# Antibody variants against a Streptomycetaceae carrier domain

## The starting design and how it sat

The starting design was an antibody Fv set against a largely helical face of a carrier domain-containing protein from Streptomycetaceae. None of these binders was made or assayed, and all structures and binding effects are predictions.

Target: MDVADRVTAVLVRMYRLAPESVLPDVPLYRLHIDSLALEELRLVLEDELRIDLEDVRLTSRSTVRELMDAVCAKTATV

Starting design: VH: QVQLVQSGAEVKKPGASVKVSCKASGYTLIDLVLHWVRQAPGQGLEWMGYILLGSSAAKYNEKFKGKATMTSDTSASTAYMELSSLRSDDTAVYYCARLPIRGDSRAYWGQGTTVTVSS VL: DIVMTQSPSTLSASVGDRVTITCKASQSVDDELAWYQQKPGKAPKLLISDATTLQSGVPSRFSGSGSGTEFTLTISSLQPDDFATYFCQQWKSLPVTFGQGTKLEIK

Modelled complex:
Amino acid sequence: MDVADRVTAVLVRMYRLAPESVLPDVPLYRLHIDSLALEELRLVLEDELRIDLEDVRLTSRSTVRELMDAVCAKTATV
Amino acid sequence: QVQLVQSGAEVKKPGASVKVSCKASGYTLIDLVLHWVRQAPGQGLEWMGYILLGSSAAKYNEKFKGKATMTSDTSASTAYMELSSLRSDDTAVYYCARLPIRGDSRAYWGQGTTVTVSS
Amino acid sequence: DIVMTQSPSTLSASVGDRVTITCKASQSVDDELAWYQQKPGKAPKLLISDATTLQSGVPSRFSGSGSGTEFTLTISSLQPDDFATYFCQQWKSLPVTFGQGTKLEIK
């Protein structure tokens, strides 16, 4: 399963989103992912994907694509 | 719905440690992030950090690094907070909680665990 | 850290009064603010989330308003059961912070 599919699955699971609503250009706050929700999302993604997102600049105004790209960059190392 | 049940009251001497437990039960415990919050007598609430239930993944308020250690045990659906080198100003009620977020405004609080540190 | 400052610290009012409690943030928290009620010896009970959203089972006499840095909790007609301490909480930024509390005393 590629990284984008895994991130989508986490978003759908955590926030009970319709999968079709998780579109690349949509900002996270439009999916009702506020600041604390995003911090909890980081924790879940780090645990599930075994990556470190602490230095990644994401806010609730970031898009789904920006989130996907950030996660993909961290999983691309060996 | 989720219920959070905490361990009982503790009385400790300065220099000791204490481990408070928080057992979660309910429908869906996957992705449950539990927050720890303390309340000194007659005072407000102070956030200590959070942990993903069933994982070692946690984040601490800088103020409590070195004082608090959060762990969890998936098989028992239980989160723990250990407080070390207790001082009298650690006397407080310690709560585990799920805090509200946008899109899921449900909040769940444990009943609290009173820790009293006295000479 | 975002400092949450409540006013007043203590409020005395009579049954039937309209009561307003104010919470001010040191910087914008948008609408990422909750209001809690806490009675002695009990855990906090969530009343309002997202600044204005009334929680299920909470009487409609409670309402929240505001955004950004200033927020209010209003009780439109005070009842005896409303004797408690009230706290605001922001979750815009870590660490999560709470107001110092407002003790509501009923005369």

Residues are numbered sequentially along each chain, and those labelled heavy or light belong to the antibody.

Heavy Y50, L52 and A57 gathered around target L43, while heavy H35, heavy I101 and light W91 met target L36. Among the polar contacts, heavy D31 formed a salt bridge with target R13, and heavy H35 hydrogen-bonded to target E40. Light E32 and D50 lay near the similarly charged target D34.

## Heavy CDR3 and light CDR3

Heavy D104S was predicted to bind better than the start. Neither side chain had a steady target contact, but heavy R98 gained a salt bridge to target E40, and heavy A57 reached target D47. Removing a negative charge near an acidic surface may have helped indirectly. This variant became the template, the best design so far and the base for further edits.

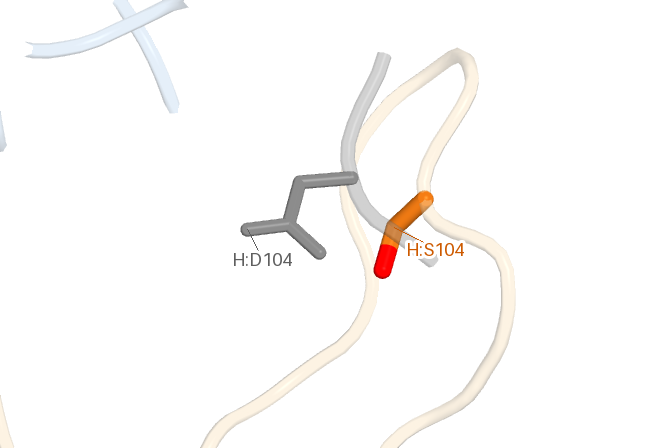
Heavy D104S, with the old side chain gray and the new one orange; target residues, blue in close-ups, are too distant to appear here. These views use one predicted model apiece and draw its polar contacts as dashes; some don't hold up in repeat predictions, and the text doesn't count them.

Heavy S56T with light W91Y ranked higher than the template. Heavy position 56 made no steady contact before or after. Light Y91 kept the tryptophan's packing against target D34 and L36 but lost its hydrogen bond to D34, suggesting that this bond was dispensable. Neither edit could be credited alone, and both were carried forward.

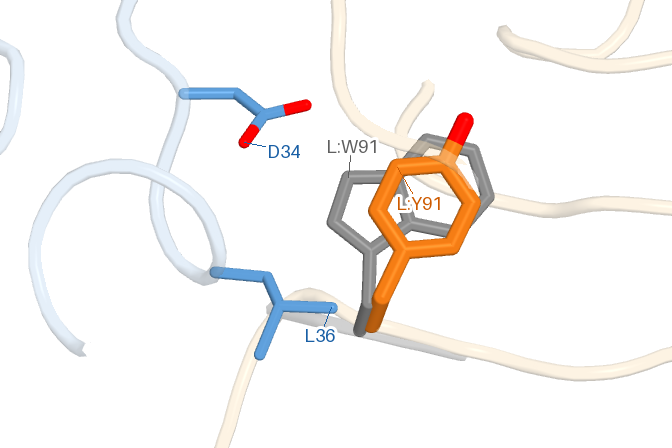
Light W91Y beside target D34 and L36.

## Heavy CDR1 and CDR2 around target L43

Heavy L52T gave a large predicted loss. Leucine had rested against target L43, V44 and D47, whereas threonine only grazed L43 and V44. The shorter, more polar side chain probably left this hydrophobic patch poorly covered. The template kept leucine.

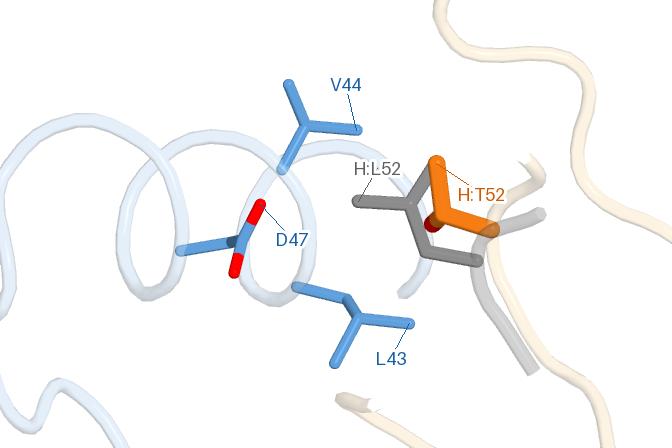
Heavy L52T with target L43, V44 and D47.

Heavy V33Y/G103Y ranked far lower. Heavy V33 had fitted against target E40 and L43, and heavy G103 had just brushed target H32. The variant could not be placed reliably, so its contacts were unknown. Crowding by one or both rings was plausible, and neither edit was kept.

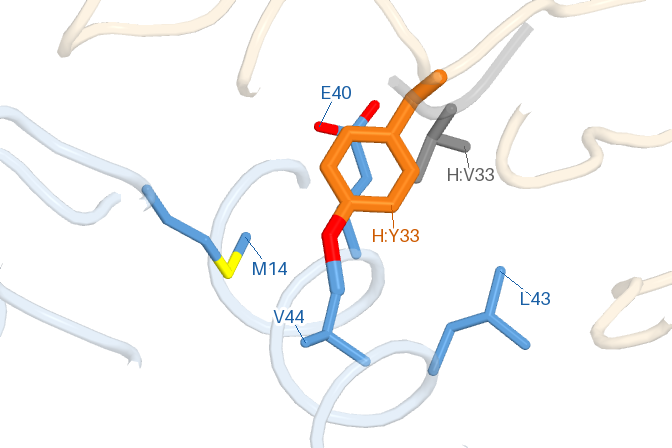
Heavy V33Y with target M14, E40, L43 and V44.

Predicted affinity was lower for heavy D31Q/Y50S, which was set aside. Glutamine replaced the salt bridge to target R13 with a hydrogen bond and lost target M14, though it still met V44. Serine gave up most of the tyrosine's packing against target E39 and L43, and heavy H35 lost target L36. This variant alone could not show which edit mattered.

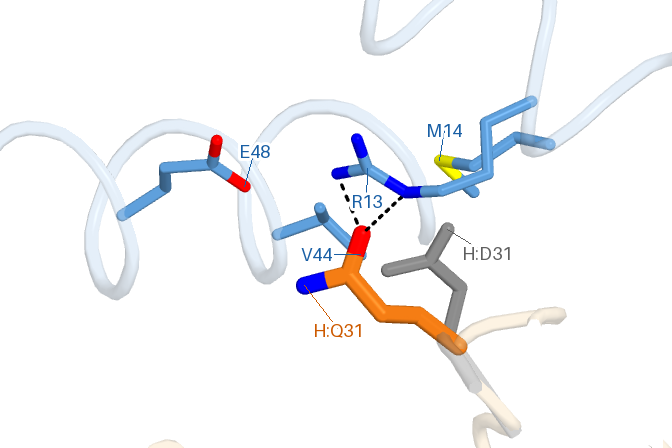
Heavy D31Q among target R13, M14, V44 and E48.

Heavy Y50W/R102E was predicted to be strongly deleterious. Tryptophan extended the ring's contacts to target L36 and E40, but heavy H35 lost its hydrogen bond to E40, and light Y91 lost target D34. Glutamate retained the arginine's contacts with target H32 and D34 while placing a negative charge beside D34. Repulsion, a disturbance caused by the larger ring, or both may have been responsible. The template stood.

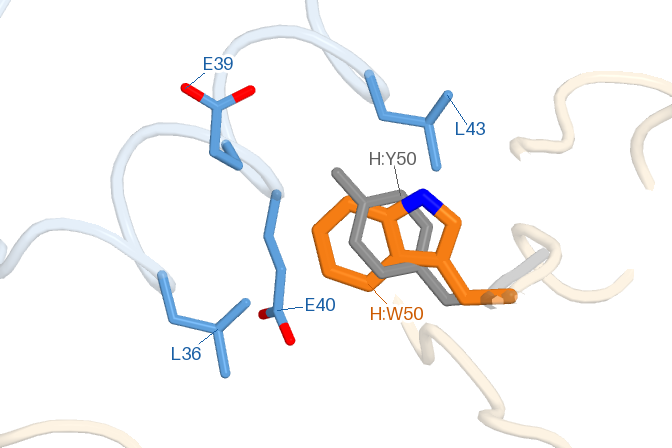
Heavy Y50W with target L36, E39, E40 and L43.

Heavy I51L/A57V was predicted to bind much worse and was dropped. Heavy position 51 still only skimmed target L43, and valine met target L43 and D47 as alanine had. The contacts did not explain the loss, although a branched side chain might fit poorly at heavy position 57.

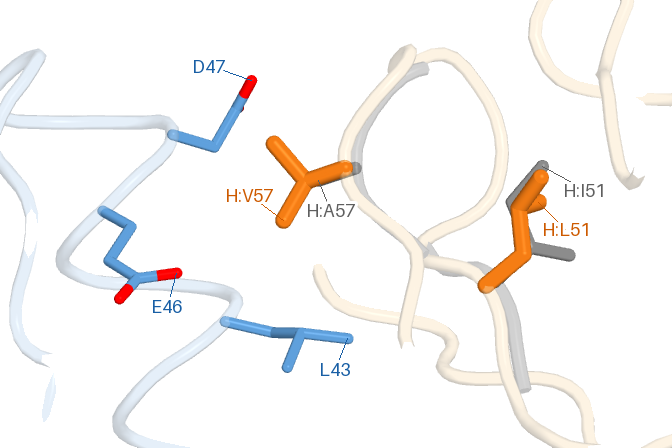
Heavy I51L/A57V near target L43, E46 and D47.

## The light chain beside target D34 and S35

Light D50R/K92V ranked far below the template. Arginine removed the like-charge pairing with target D34 but found no steady partner, and valine, like the lysine before it, made only glancing contact with target S35. These contacts offered no clear reason for the result. Both edits were discarded.

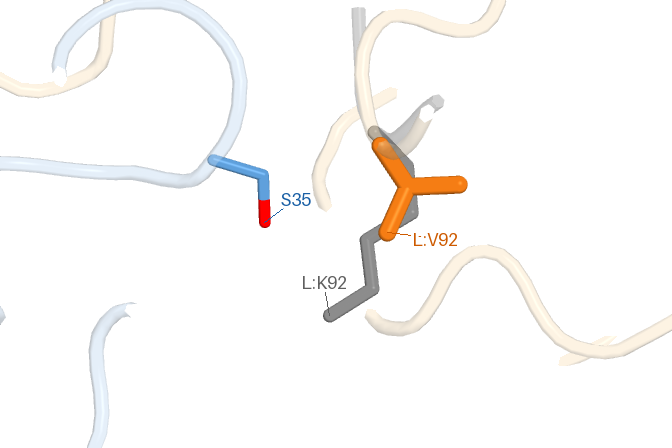
Light K92V beside target S35.

## Heavy CDR2 and CDR3 near target E39 and H32

Heavy Y50K/R102N brought a predicted loss. Lysine kept the packing against target E39 and L43, adding a salt bridge to E39 and a hydrogen bond to its backbone. Asparagine packed against target Y15 and H32, where arginine had met H32 and D34, and bonded to the backbones of the latter pair. Heavy L99 gained target L36, but heavy H35 lost it, and light Y91 lost target D34. The new polar contacts may not have repaid the cost of shedding water, and the template was unchanged.

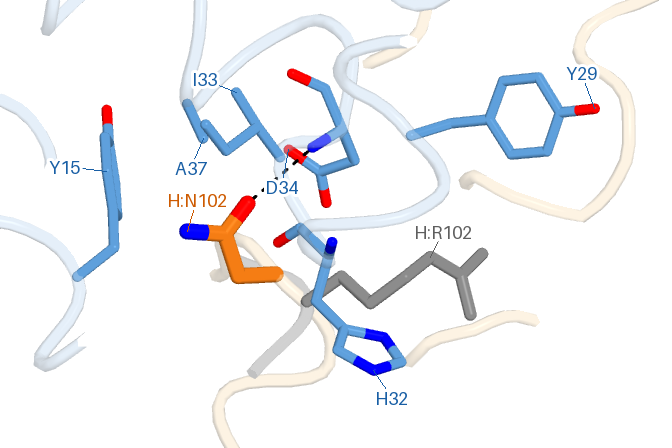
Heavy R102N with target Y15, Y29, H32, I33, D34 and A37.

Heavy Y50S alone was predicted to be roughly neutral and was not adopted. Serine again lost target E39 and scarcely reached L43, while heavy S55 gained packing against target D47. The ring therefore seemed dispensable, pointing to the glutamine and its missing salt bridge as the likelier cause of the heavy D31Q/Y50S loss.

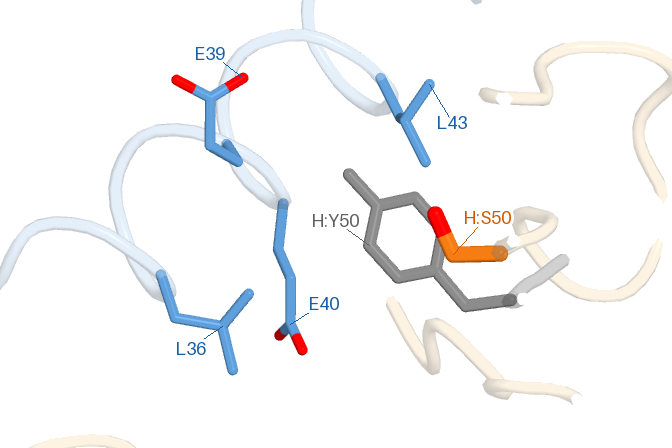
Heavy Y50S with target L36, E39, E40 and L43.

Heavy G103E left predicted affinity about the same. Glycine had lightly touched target H32, whereas glutamate lay against target Y15. The position evidently had room for this side chain, but the contact brought no clear advantage, so glycine stayed.

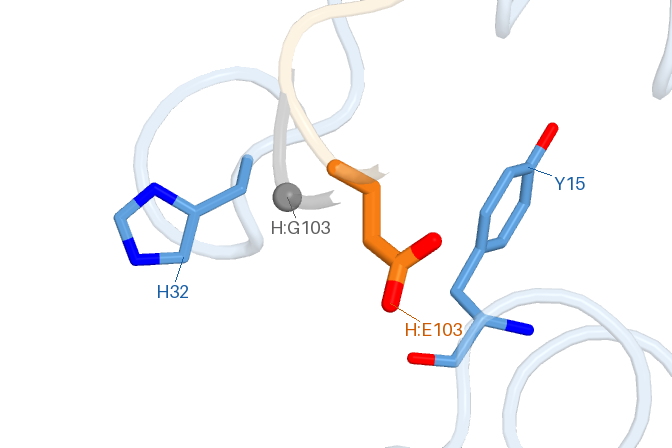
Heavy G103E near target Y15 and H32.

Heavy Y50H/L52N ranked lower and was not retained. Histidine kept target E39 and L43 and added E40. Asparagine lost target D47 and hardly reached L43 and V44, and heavy R102 lost its packing against target H32. The result echoed heavy L52T, consistent with a need for hydrophobic bulk there, though the histidine could have contributed.

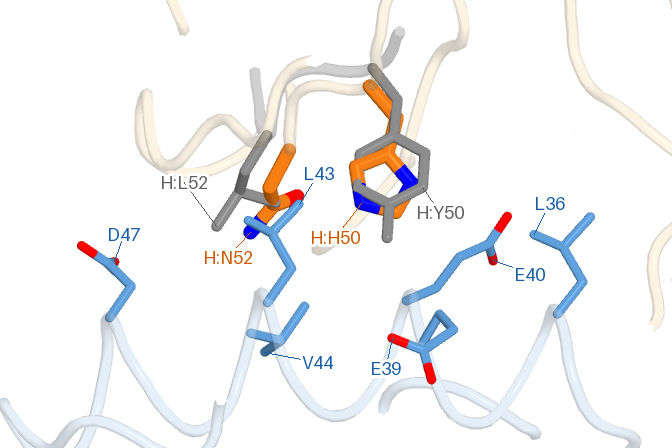
Heavy Y50H/L52N with target L36, E39, E40, L43, V44 and D47.

## The CDR3 loops around target L36 and Y15

Heavy L99I with light V96N was predicted to bind worse. Both positions made only marginal contact with target L36 before and after, leaving the loss unexplained by the contacts. Altered branching or added polarity might have disturbed packing between the loops. Neither edit entered the template.

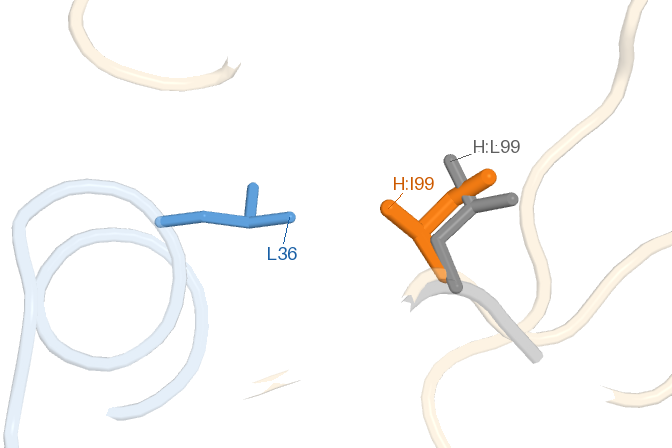
Heavy L99I beside target L36.

Heavy I101L/R106F produced a predicted gain. Heavy position 101 moved from target L36 and A37 to Y15 and R16, while phenylalanine met target L36, where arginine had made no steady contact. Heavy L99 settled against target L36 and E40. Heavy R102 traded its contacts with target D34 for a hydrogen bond to the Y15 backbone, and heavy R98 lost its salt bridge to target E40. Broader hydrophobic coverage by a rearranged loop may have outweighed the lost polar contacts. The edits joined the template together, their separate effects unknown.

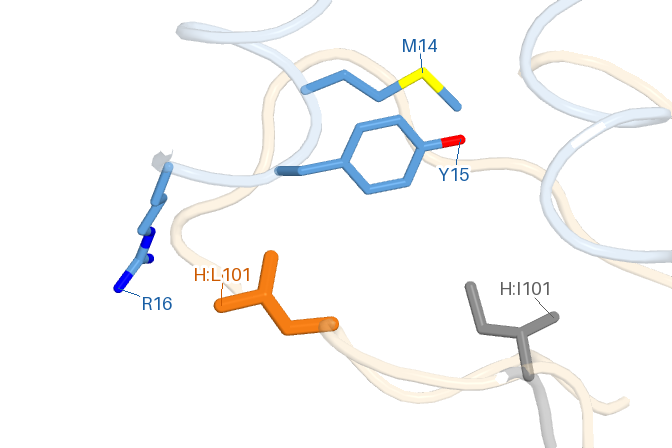
Heavy I101L with target M14, Y15 and R16, the old binder laid onto the new pose.

Heavy A57D/R102G ranked lower than this template. Aspartate still met target L43 but put a negative charge near target E46 and D47. Glycine lost the arginine's hydrogen bonds to the target Y15 and R16 backbones and most of its packing against H32. Heavy H35 and S104 also lost contacts with target L36. New contacts from heavy K59 to target L43 and E46, and from light Y91 to target D34, apparently did not compensate. Neither edit was kept.

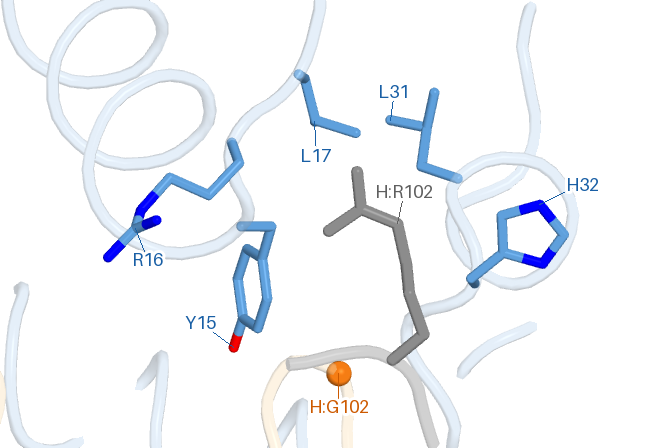
Heavy R102G with target Y15, R16, L17, L31 and H32.

## The whole interface

The best design overall carried heavy S56T/I101L/D104S/R106F and light W91Y. It ranked far higher than the start, and its interface was predicted with confidence.

Final design: VH: QVQLVQSGAEVKKPGASVKVSCKASGYTLIDLVLHWVRQAPGQGLEWMGYILLGSTAAKYNEKFKGKATMTSDTSASTAYMELSSLRSDDTAVYYCARLPLRGSSFAYWGQGTTVTVSS VL: DIVMTQSPSTLSASVGDRVTITCKASQSVDDELAWYQQKPGKAPKLLISDATTLQSGVPSRFSGSGSGTEFTLTISSLQPDDFATYFCQQYKSLPVTFGQGTKLEIK

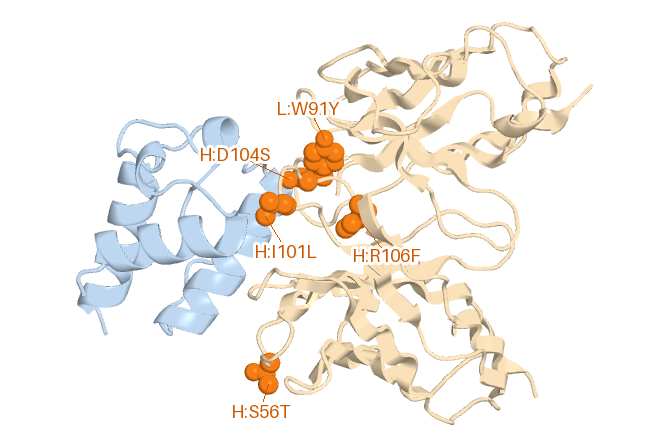
The final complex, with the target pale blue, the binder pale orange and side chains that differ from the start as orange spheres.

## What the target wants from a binder

The predictions favored hydrophobic cover over two helical patches. Target L43 and V44 were best served by leucine at heavy 52, with a small alanine at heavy 57 beside L43. Target L36 was surrounded by heavy H35, L99 and F106 and light Y91 and V96, while heavy L101 reached target Y15 and R16.

Around these patches, the favored design kept an acid at heavy 31 for target R13, histidine at heavy 35 for target E40, and arginine at heavy 102 for the target backbone, although that arginine was only ever replaced alongside another edit. Neutral serine was preferred to aspartate at heavy 104. Heavy 50 tolerated serine, and heavy 103 tolerated glutamate.

The clearest thing to avoid was a short polar side chain at heavy 52. Paired edits also argued, less directly, against removing the charge at heavy 31, placing large rings at heavy 33 and 103 together, and adding acids beside target D34, E46 or D47.